# Nanobody replacements against Neoptera ferroxidase

The target is ferroxidase from Neoptera: MSTIQITRVIGSLLPAFRNAVSARTIAPPLSRKCTTTSDLDPVQYEKACSETLESLSEYFEEIVEQVDHLKMSDISYGDGVLTVNFGPTYGSYVINRQTPNKQIWLSSPTSGPKRYDFVGDVETENGKWIYRHTGETLHELLQKEIKEIAKTNVDFFKLPFSKAS

The starting nanobody, numbered sequentially: QVQLQESGGGLVQPGGSLRLSCAASGSDTIFNWMGWYRQPPGKQREWVATIIIQGIATYADSVKGRFAISRDNAKNTVYLQMNDLKPEDTAVYYCNAEGSDIESWGQGTQVTVSS

Predicted structure:
Amino acid sequence: MSTIQITRVIGSLLPAFRNAVSARTIAPPLSRKCTTTSDLDPVQYEKACSETLESLSEYFEEIVEQVDHLKMSDISYGDGVLTVNFGPTYGSYVINRQTPNKQIWLSSPTSGPKRYDFVGDVETENGKWIYRHTGETLHELLQKEIKEIAKTNVDFFKLPFSKAS
Amino acid sequence: QVQLQESGGGLVQPGGSLRLSCAASGSDTIFNWMGWYRQPPGKQREWVATIIIQGIATYADSVKGRFAISRDNAKNTVYLQMNDLKPEDTAVYYCNAEGSDIESWGQGTQVTVSS
Repeated sequence: MSTIQITRVIGSLLPAFRNAVSARTIAPPLSRKCTTTSDLDPVQYEKACSETLESLSEYFEEIVEQVDHLKMSDISYGDGVLTVNFGPTYGSYVINRQTPNKQIWLSSPTSGPKRYDFVGDVETENGKWIYRHTGETLHELLQKEIKEIAKTNVDFFKLPFSKAS
Repeated sequence: QVQLQESGGGLVQPGGSLRLSCAASGSDTIFNWMGWYRQPPGKQREWVATIIIQGIATYADSVKGRFAISRDNAKNTVYLQMNDLKPEDTAVYYCNAEGSDIESWGQGTQVTVSS
């Protein structure tokens, strides 16, 4: 019930080069509030967010050390901001804490900006970060996009708070 | 209530440059994300670039190396420097600003790249 799936599509014409599957009429943007409510208190949010970003930082370091064409990459994590710079060919990911919303925000050079809401139980480590418009998790997006960049298998699903539903 | 006002659009020849500006007014909020989207004729709106409050920028592949986004937090303003413009860059460019409680869009500014 917390997710509004429908966004108004501006422009009505079918794209010529795309599969012209349904461009659904989308609900109006969420102008009334951008905050997604969850039962997370600030301490739970900080734990889930910090563990997610720290584990991502460590895993990105591992990936770029093991993949020859990414060895010049720069991974930086501080003040709740994870920057993954793959160089000019592949671009940079920015993944950051957004405490007021209890979210993680992603800026992907492939798919653009996304906001992720936490779903699950922080105390039992059973949770994931969901993009409300599609239901795709943060780790699902990274799994597919980073596999393309790294040209090899990766496994973001071994990380904390990563499980797909 | 927040209002975003774009400026700097216009007609330009291929290879030319334009600089877009977007100022946010009516709020004390410094937005966490500011960015640019564009809608080419007959196509869906597409993301162009984002810059976070710390000044770190991300770009879509189609504009990487040609466009540069920057922001002035004191003025709540975001800029898009567009160099080496191509006919494919023709679109209405929209400013977007996102804070913890609010998402705002500008009215759009037309950029036309044509001989």

All structures and binding changes here are computed predictions, not measurements.

## G to P at position 99, D to Y at position 101

When it comes to this CDR3 pair, predicted binding gets worse. Binder G99 only grazes target N101, W105 and R115, while binder D101 brushes target K33, C34 and T35. The new design cannot be placed reliably, so contacts don't explain the loss.

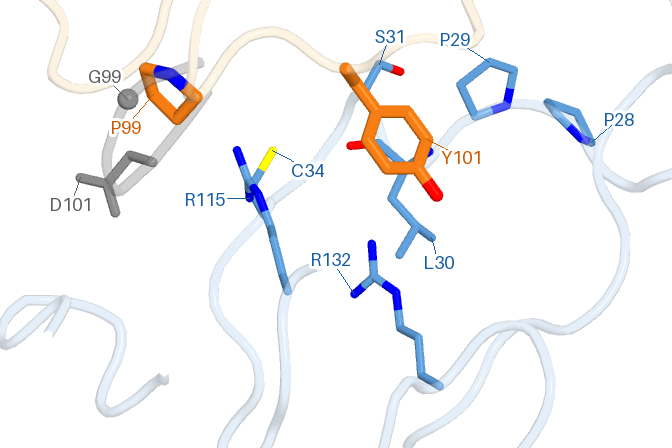
G to P at 99 and D to Y at 101 on the parent's pose (old side chains gray, new orange), with target P28, P29, L30, S31, C34, R115 and R132 in blue. These views use one predicted model apiece and draw its polar contacts as dashes; a bond that most other predictions lack is treated as absent in the text.

## I to E at position 102

Here's the takeaway for this CDR3 replacement: modelled binding holds steady. Binder I102 skims target C34 and R115, whereas glutamate finds no lasting partner in a shifted pose. Little contact seems to be at stake, and the parent sequence stays.

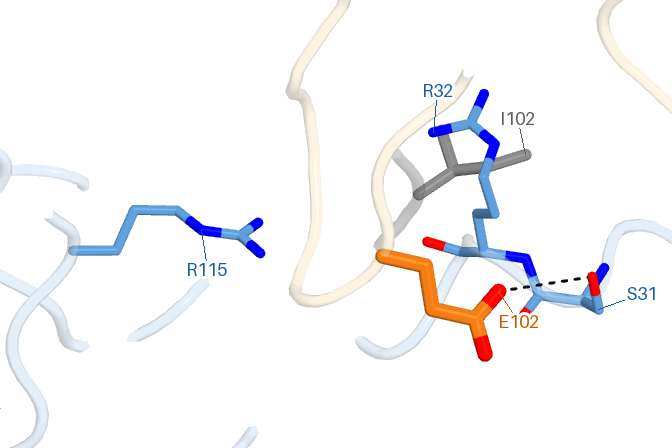
I to E at 102, with the parent overlaid on the new pose, near target S31, R32 and R115.

## W to F at position 33

Once this CDR1 replacement is made, the binder is expected to grip more loosely than the parent sequence. Binder W33 rests against target W105, L106 and P113. The new pose is uncertain, but phenylalanine's smaller ring may cover that patch less well.

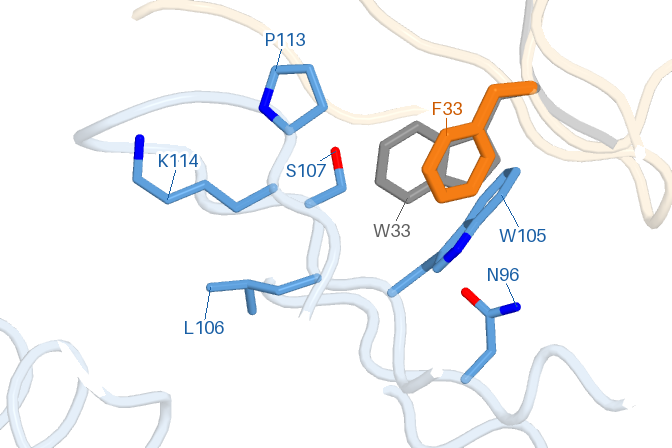
W to F at 33 on the parent's pose, near target W105, L106 and P113.

## E to L at position 103

With leucine at this CDR3 position, predicted binding weakens. Binder E103 lightly touches target C34, while L103 has no stable contact. The pose shifts and binder S100 loses its backbone hydrogen bond to target N101, so the cost may be indirect.

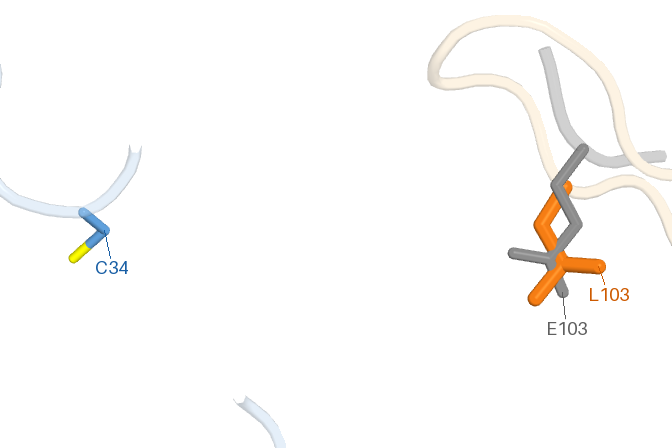
E to L at 103, beside target C34.

## W to F at position 33, E to Q at position 98

The takeaway for this pair is that computed binding deteriorates. Besides shrinking the CDR1 ring, it neutralizes binder E98 in CDR3, which lies against target W105 and forms a salt bridge with target R115. No dependable pose emerges, and since phenylalanine alone already hurts, glutamine's share is unclear.

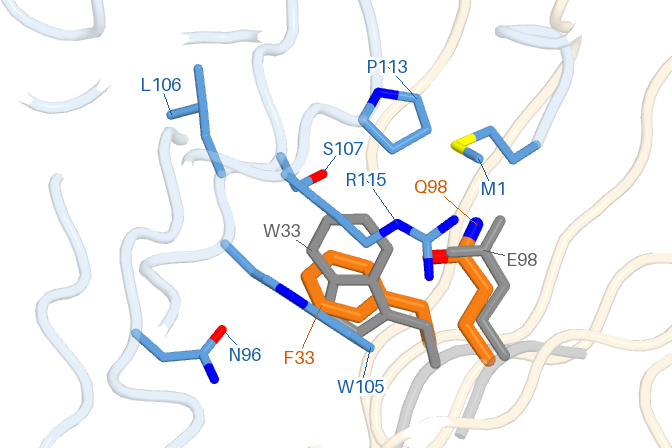
W to F at 33 and E to Q at 98, near target W105, L106, P113 and R115.

## E to L at position 98, D to G at position 101

Once both are made, the predicted grip is about as tight as the parent's. Binder L98 keeps contact with target W105 but gives up the salt bridge, while binder G101 gains a backbone hydrogen bond to target N101.

In the shifted pose, binder N32 trades its packing against target Q98 and W105 for a hydrogen bond to target N96. Binder W33 and I52 reach target N96 and V94 respectively, and binder S100 loses its bond to target N101. Gains and losses plausibly cancel, and neither replacement is kept.

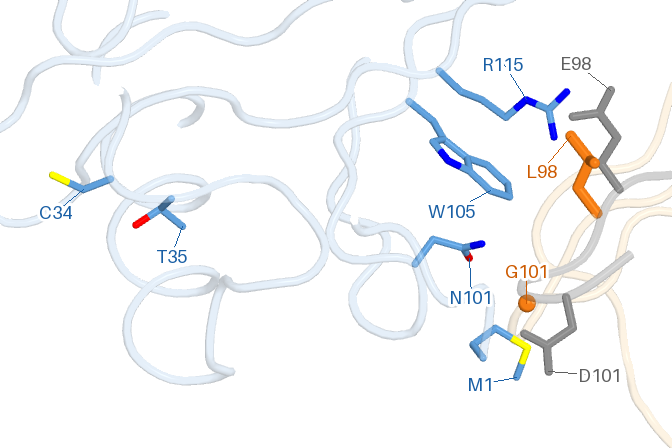
E to L at 98 and D to G at 101, near target N101, W105 and R115.

## T to S at position 50, S to R at position 100

As for this design, modelled binding gets much worse. Binder T50 in CDR2 grazes target S107 and P113. Binder S100 sits against target P100 and makes backbone hydrogen bonds to target T35 and N101. Arginine may be too bulky there, but the pose is unresolved and either replacement could be responsible.

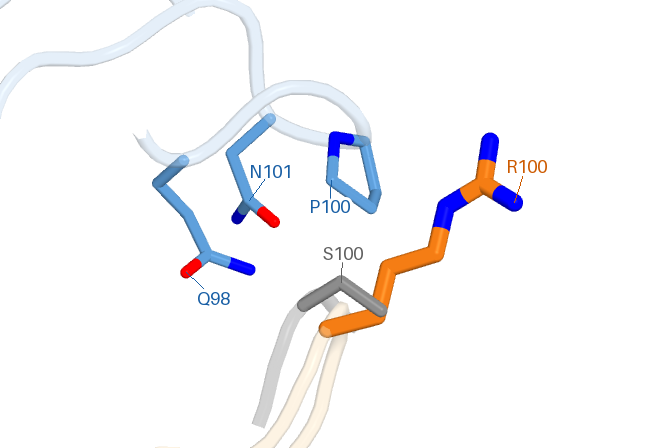
S to R at 100, near target Q98, P100 and N101.

## T to L at position 58, I to L at position 102

Here's the result for two leucines: predicted binding deteriorates sharply. Binder T58 in CDR2 touches and hydrogen-bonds to target S107, a bond that leucine's side chain cannot make. That is a plausible cause, though there is no trustworthy pose and binder position 102 changes too.

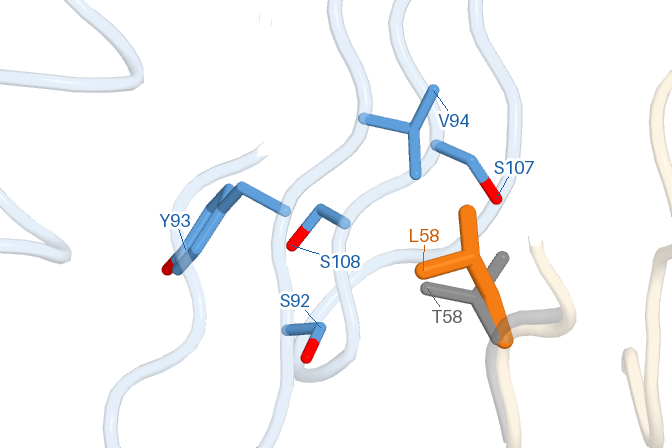
T to L at 58 on the parent's pose, near target S92, V94, S107 and S108.

## T to S at position 58, I to V at position 102

With these replacements made, the expected grip is looser than the parent's. Serine keeps the hydroxyl but lacks threonine's methyl, so a hydroxyl alone may not suffice beside target S107. Valine could also contribute, and the placement is too uncertain to tell.

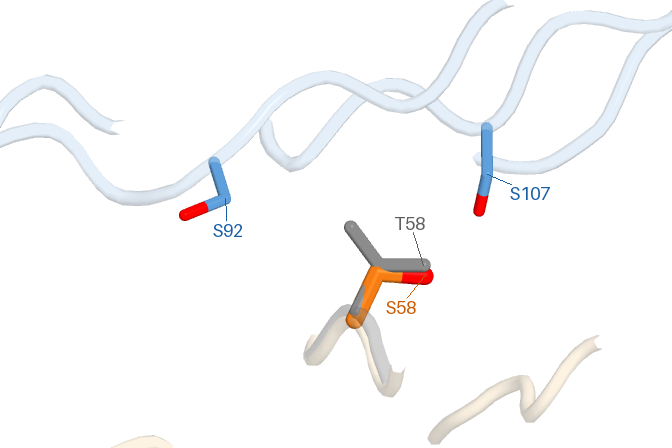
T to S at 58 on the parent's pose, near target S92 and S107.

## N to L at position 32

When it comes to this CDR1 replacement, computed binding gets worse. Binder N32 nestles against target Q98 and W105, hydrogen-bonding to the former. No reliable pose is found, but losing the polar amide is a reasonable explanation.

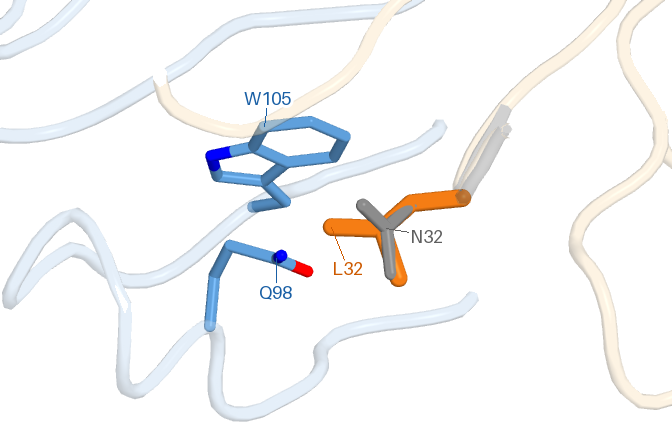
N to L at 32 on the parent's pose, near target Q98 and W105.

## T to N at position 58, S to P at position 100

Here's the takeaway for this pair: predicted binding improves. Binder N58 keeps the hydrogen bond to target S107, adds one to the backbone of target S92, and lies against target S108 and P109. Its amide, both donor and acceptor, seems suited to bridging these strands. Binder P100 retains the contact with target P100 and the backbone bond to target N101, though not to T35, and may stiffen CDR3.

As the pose shifts, binder W33, W47 and T50 gain contacts with target R115, S111 and P113 respectively. Binder N32 lets go of target Q98, and binder W33 of target L106. Neither replacement can take sole credit, and both enter the parent sequence.

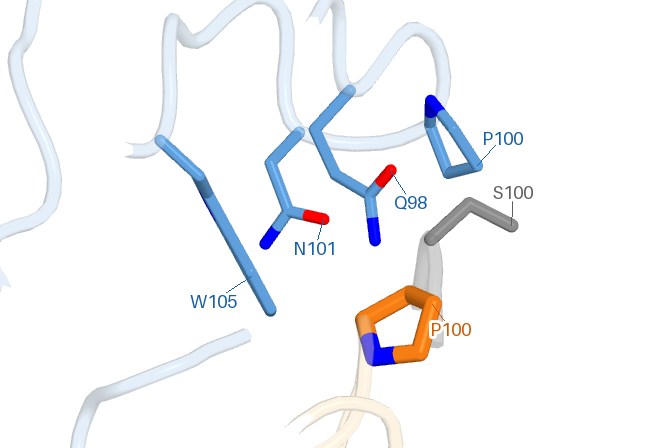
S to P at 100, near target Q98, P100, N101 and W105.

## E to Q at position 98

Once this replacement is made, the binder is predicted to grip far more loosely than the new parent. Binder E98 pairs with target R115, while neutral Q98 lies against target W105 in a different pose. The salt bridge probably anchors this arrangement, although the earlier leucine and glycine design managed without it.

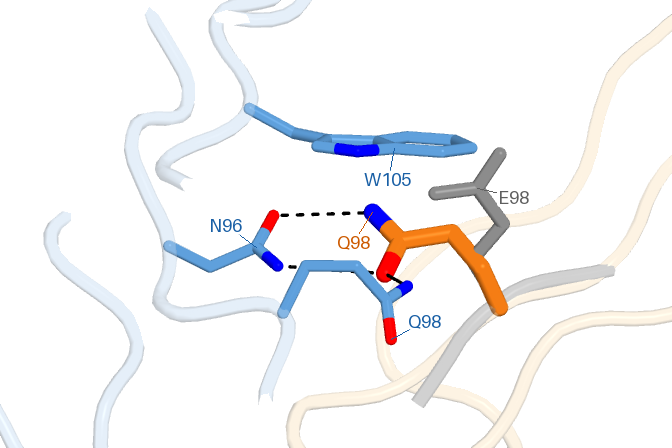
E to Q at 98, with the parent overlaid on the new pose, near target N96, Q98 and W105.

## N to S at position 96, P to S at position 100

For these CDR3 serines, modelled binding gets much worse. Binder position 96 has no lasting contact either way, and binder S100 loses proline's hold on target P100 and N101. Binder W33 slides from target K114 and R115 to L106 and S107, while target W105 loses binder N32 and gains binder E98. This fits proline organizing the loop, without isolating its effect.

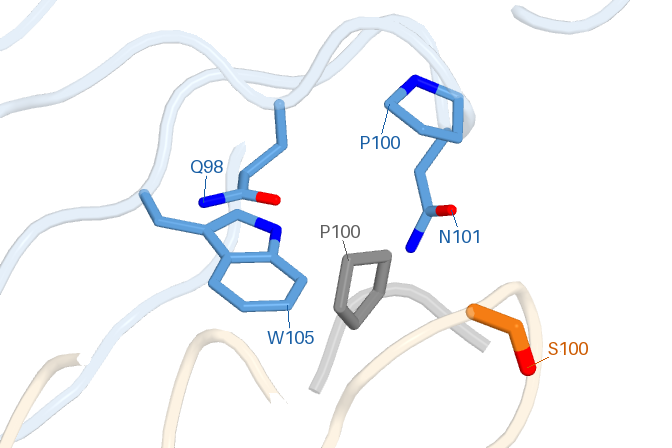
P to S at 100, near target Q98, P100, N101 and W105.

## N to H at position 96, E to Y at position 98

The upshot of these two rings is that computed binding deteriorates steeply. Binder H96 and Y98 both settle against target W105, but the salt bridge to target R115 disappears and the binder docks differently. Added aromatic contact apparently does not compensate.

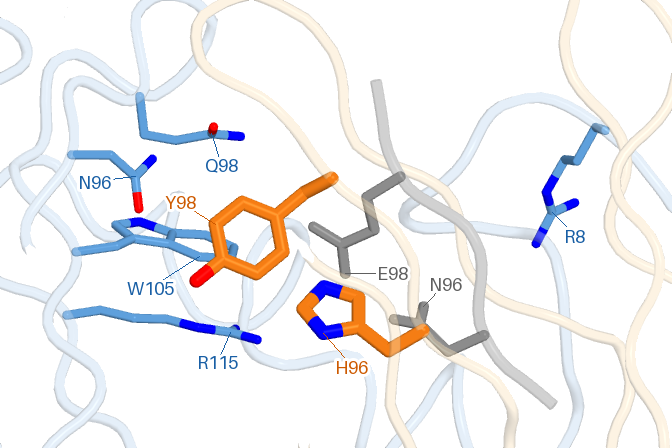
N to H at 96 and E to Y at 98, near target N96, Q98, W105 and R115.

## D to G at position 101

With glycine in place, the expected grip is looser than the parent's. Binder D101 has no stable partner. Binder G101 gains a backbone hydrogen bond to target N101, but binder P100 loses its own. Binder T50 also leaves target P113, and binder W33 swaps target R115 for L106 and S107. Extra flexibility may unsettle this version of the loop.

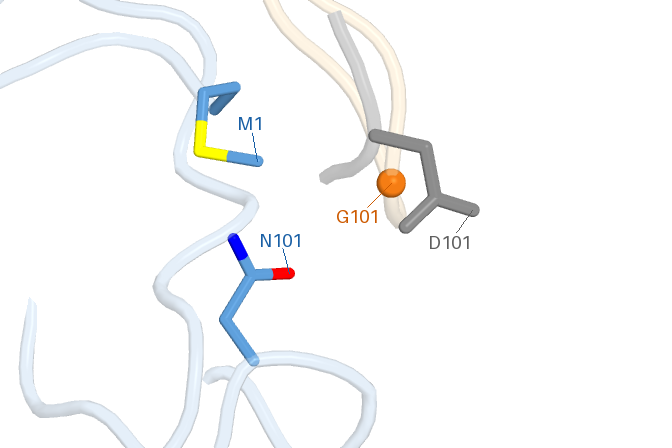
D to G at 101, near target M1 and N101.

## G to A at position 99

Now, when it comes to alanine here, predicted binding gets much better. Binder position 99 makes a backbone hydrogen bond to target R115 both before and after. The gains appear elsewhere as the pose shifts: binder P100 adds a backbone bond to that arginine, and binder I52 meets target S107. Alanine restricts the backbone more than glycine does, which may favor a CDR3 shape that fits. This design becomes the parent sequence.

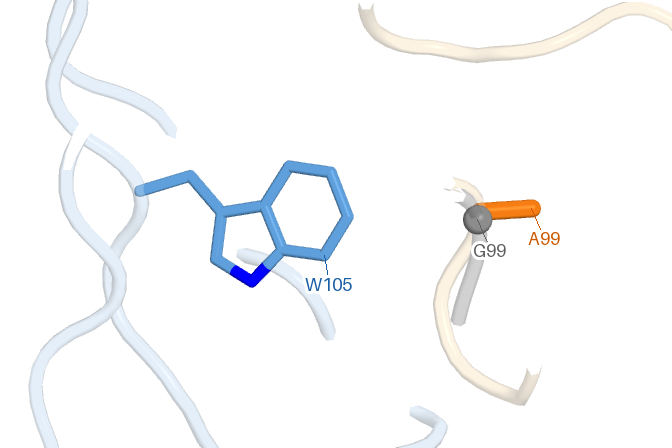
G to A at 99, beside target W105.

## N to Q at position 32

Here's the takeaway for the longer amide: modelled binding holds steady. Binder Q32 keeps the contact with target W105 and, in a shifted pose, hydrogen-bonds to target Q98. The extra bond brings no clear benefit, so the parent keeps N32.

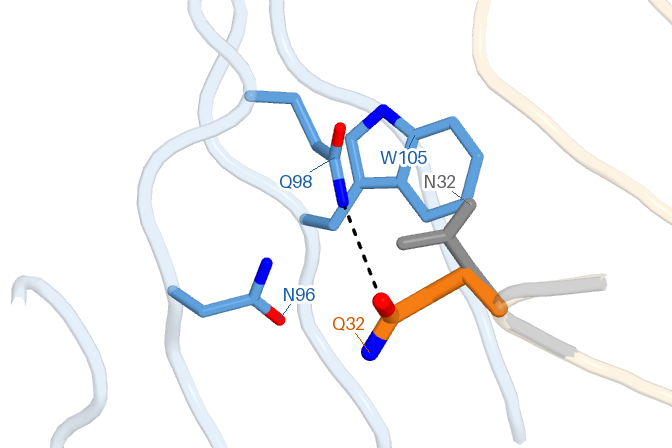
N to Q at 32, with the parent overlaid on the new pose, near target N96, Q98 and W105.

## What the predictions favor

The best design carries T to N at position 58, G to A at position 99 and S to P at position 100. It is predicted to bind far better than the start, with a confidently modelled interface.

Its sequence: QVQLQESGGGLVQPGGSLRLSCAASGSDTIFNWMGWYRQPPGKQREWVATIIIQGIANYADSVKGRFAISRDNAKNTVYLQMNDLKPEDTAVYYCNAEAPDIESWGQGTQVTVSS

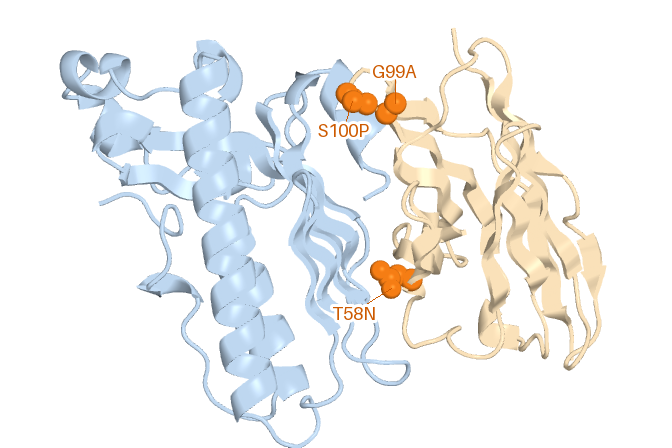
The final complex, with the target pale blue, the binder pale orange and the replaced side chains as orange spheres.

The predictions favor a CDR3 organized around target R115. Acidic binder E98 supplies the salt bridge, and binder A99, P100 and I102 add backbone hydrogen bonds. Alanine and proline probably help by restraining the loop, with the proline also engaging target P100 and N101. Binder position 103 favors glutamate, which pairs with target R132.

In CDR1, they favor the large ring of binder W33 across target W105, P113, K114 and R115, plus an amide at binder position 32. In CDR2, binder N58 bridges target S92 and S107, while hydrophobic binder I52 and I56 cover target V94. Binder T50 and framework W47 rest against target P113.

They argue against shrinking binder W33, placing leucine at binder position 32 or 103 and, once N58 and P100 are present, neutralizing binder E98 or putting glycine at 101. Proline at binder position 99, arginine at 100 and leucine or serine at 58 also look unfavorable, though each appears only alongside another replacement.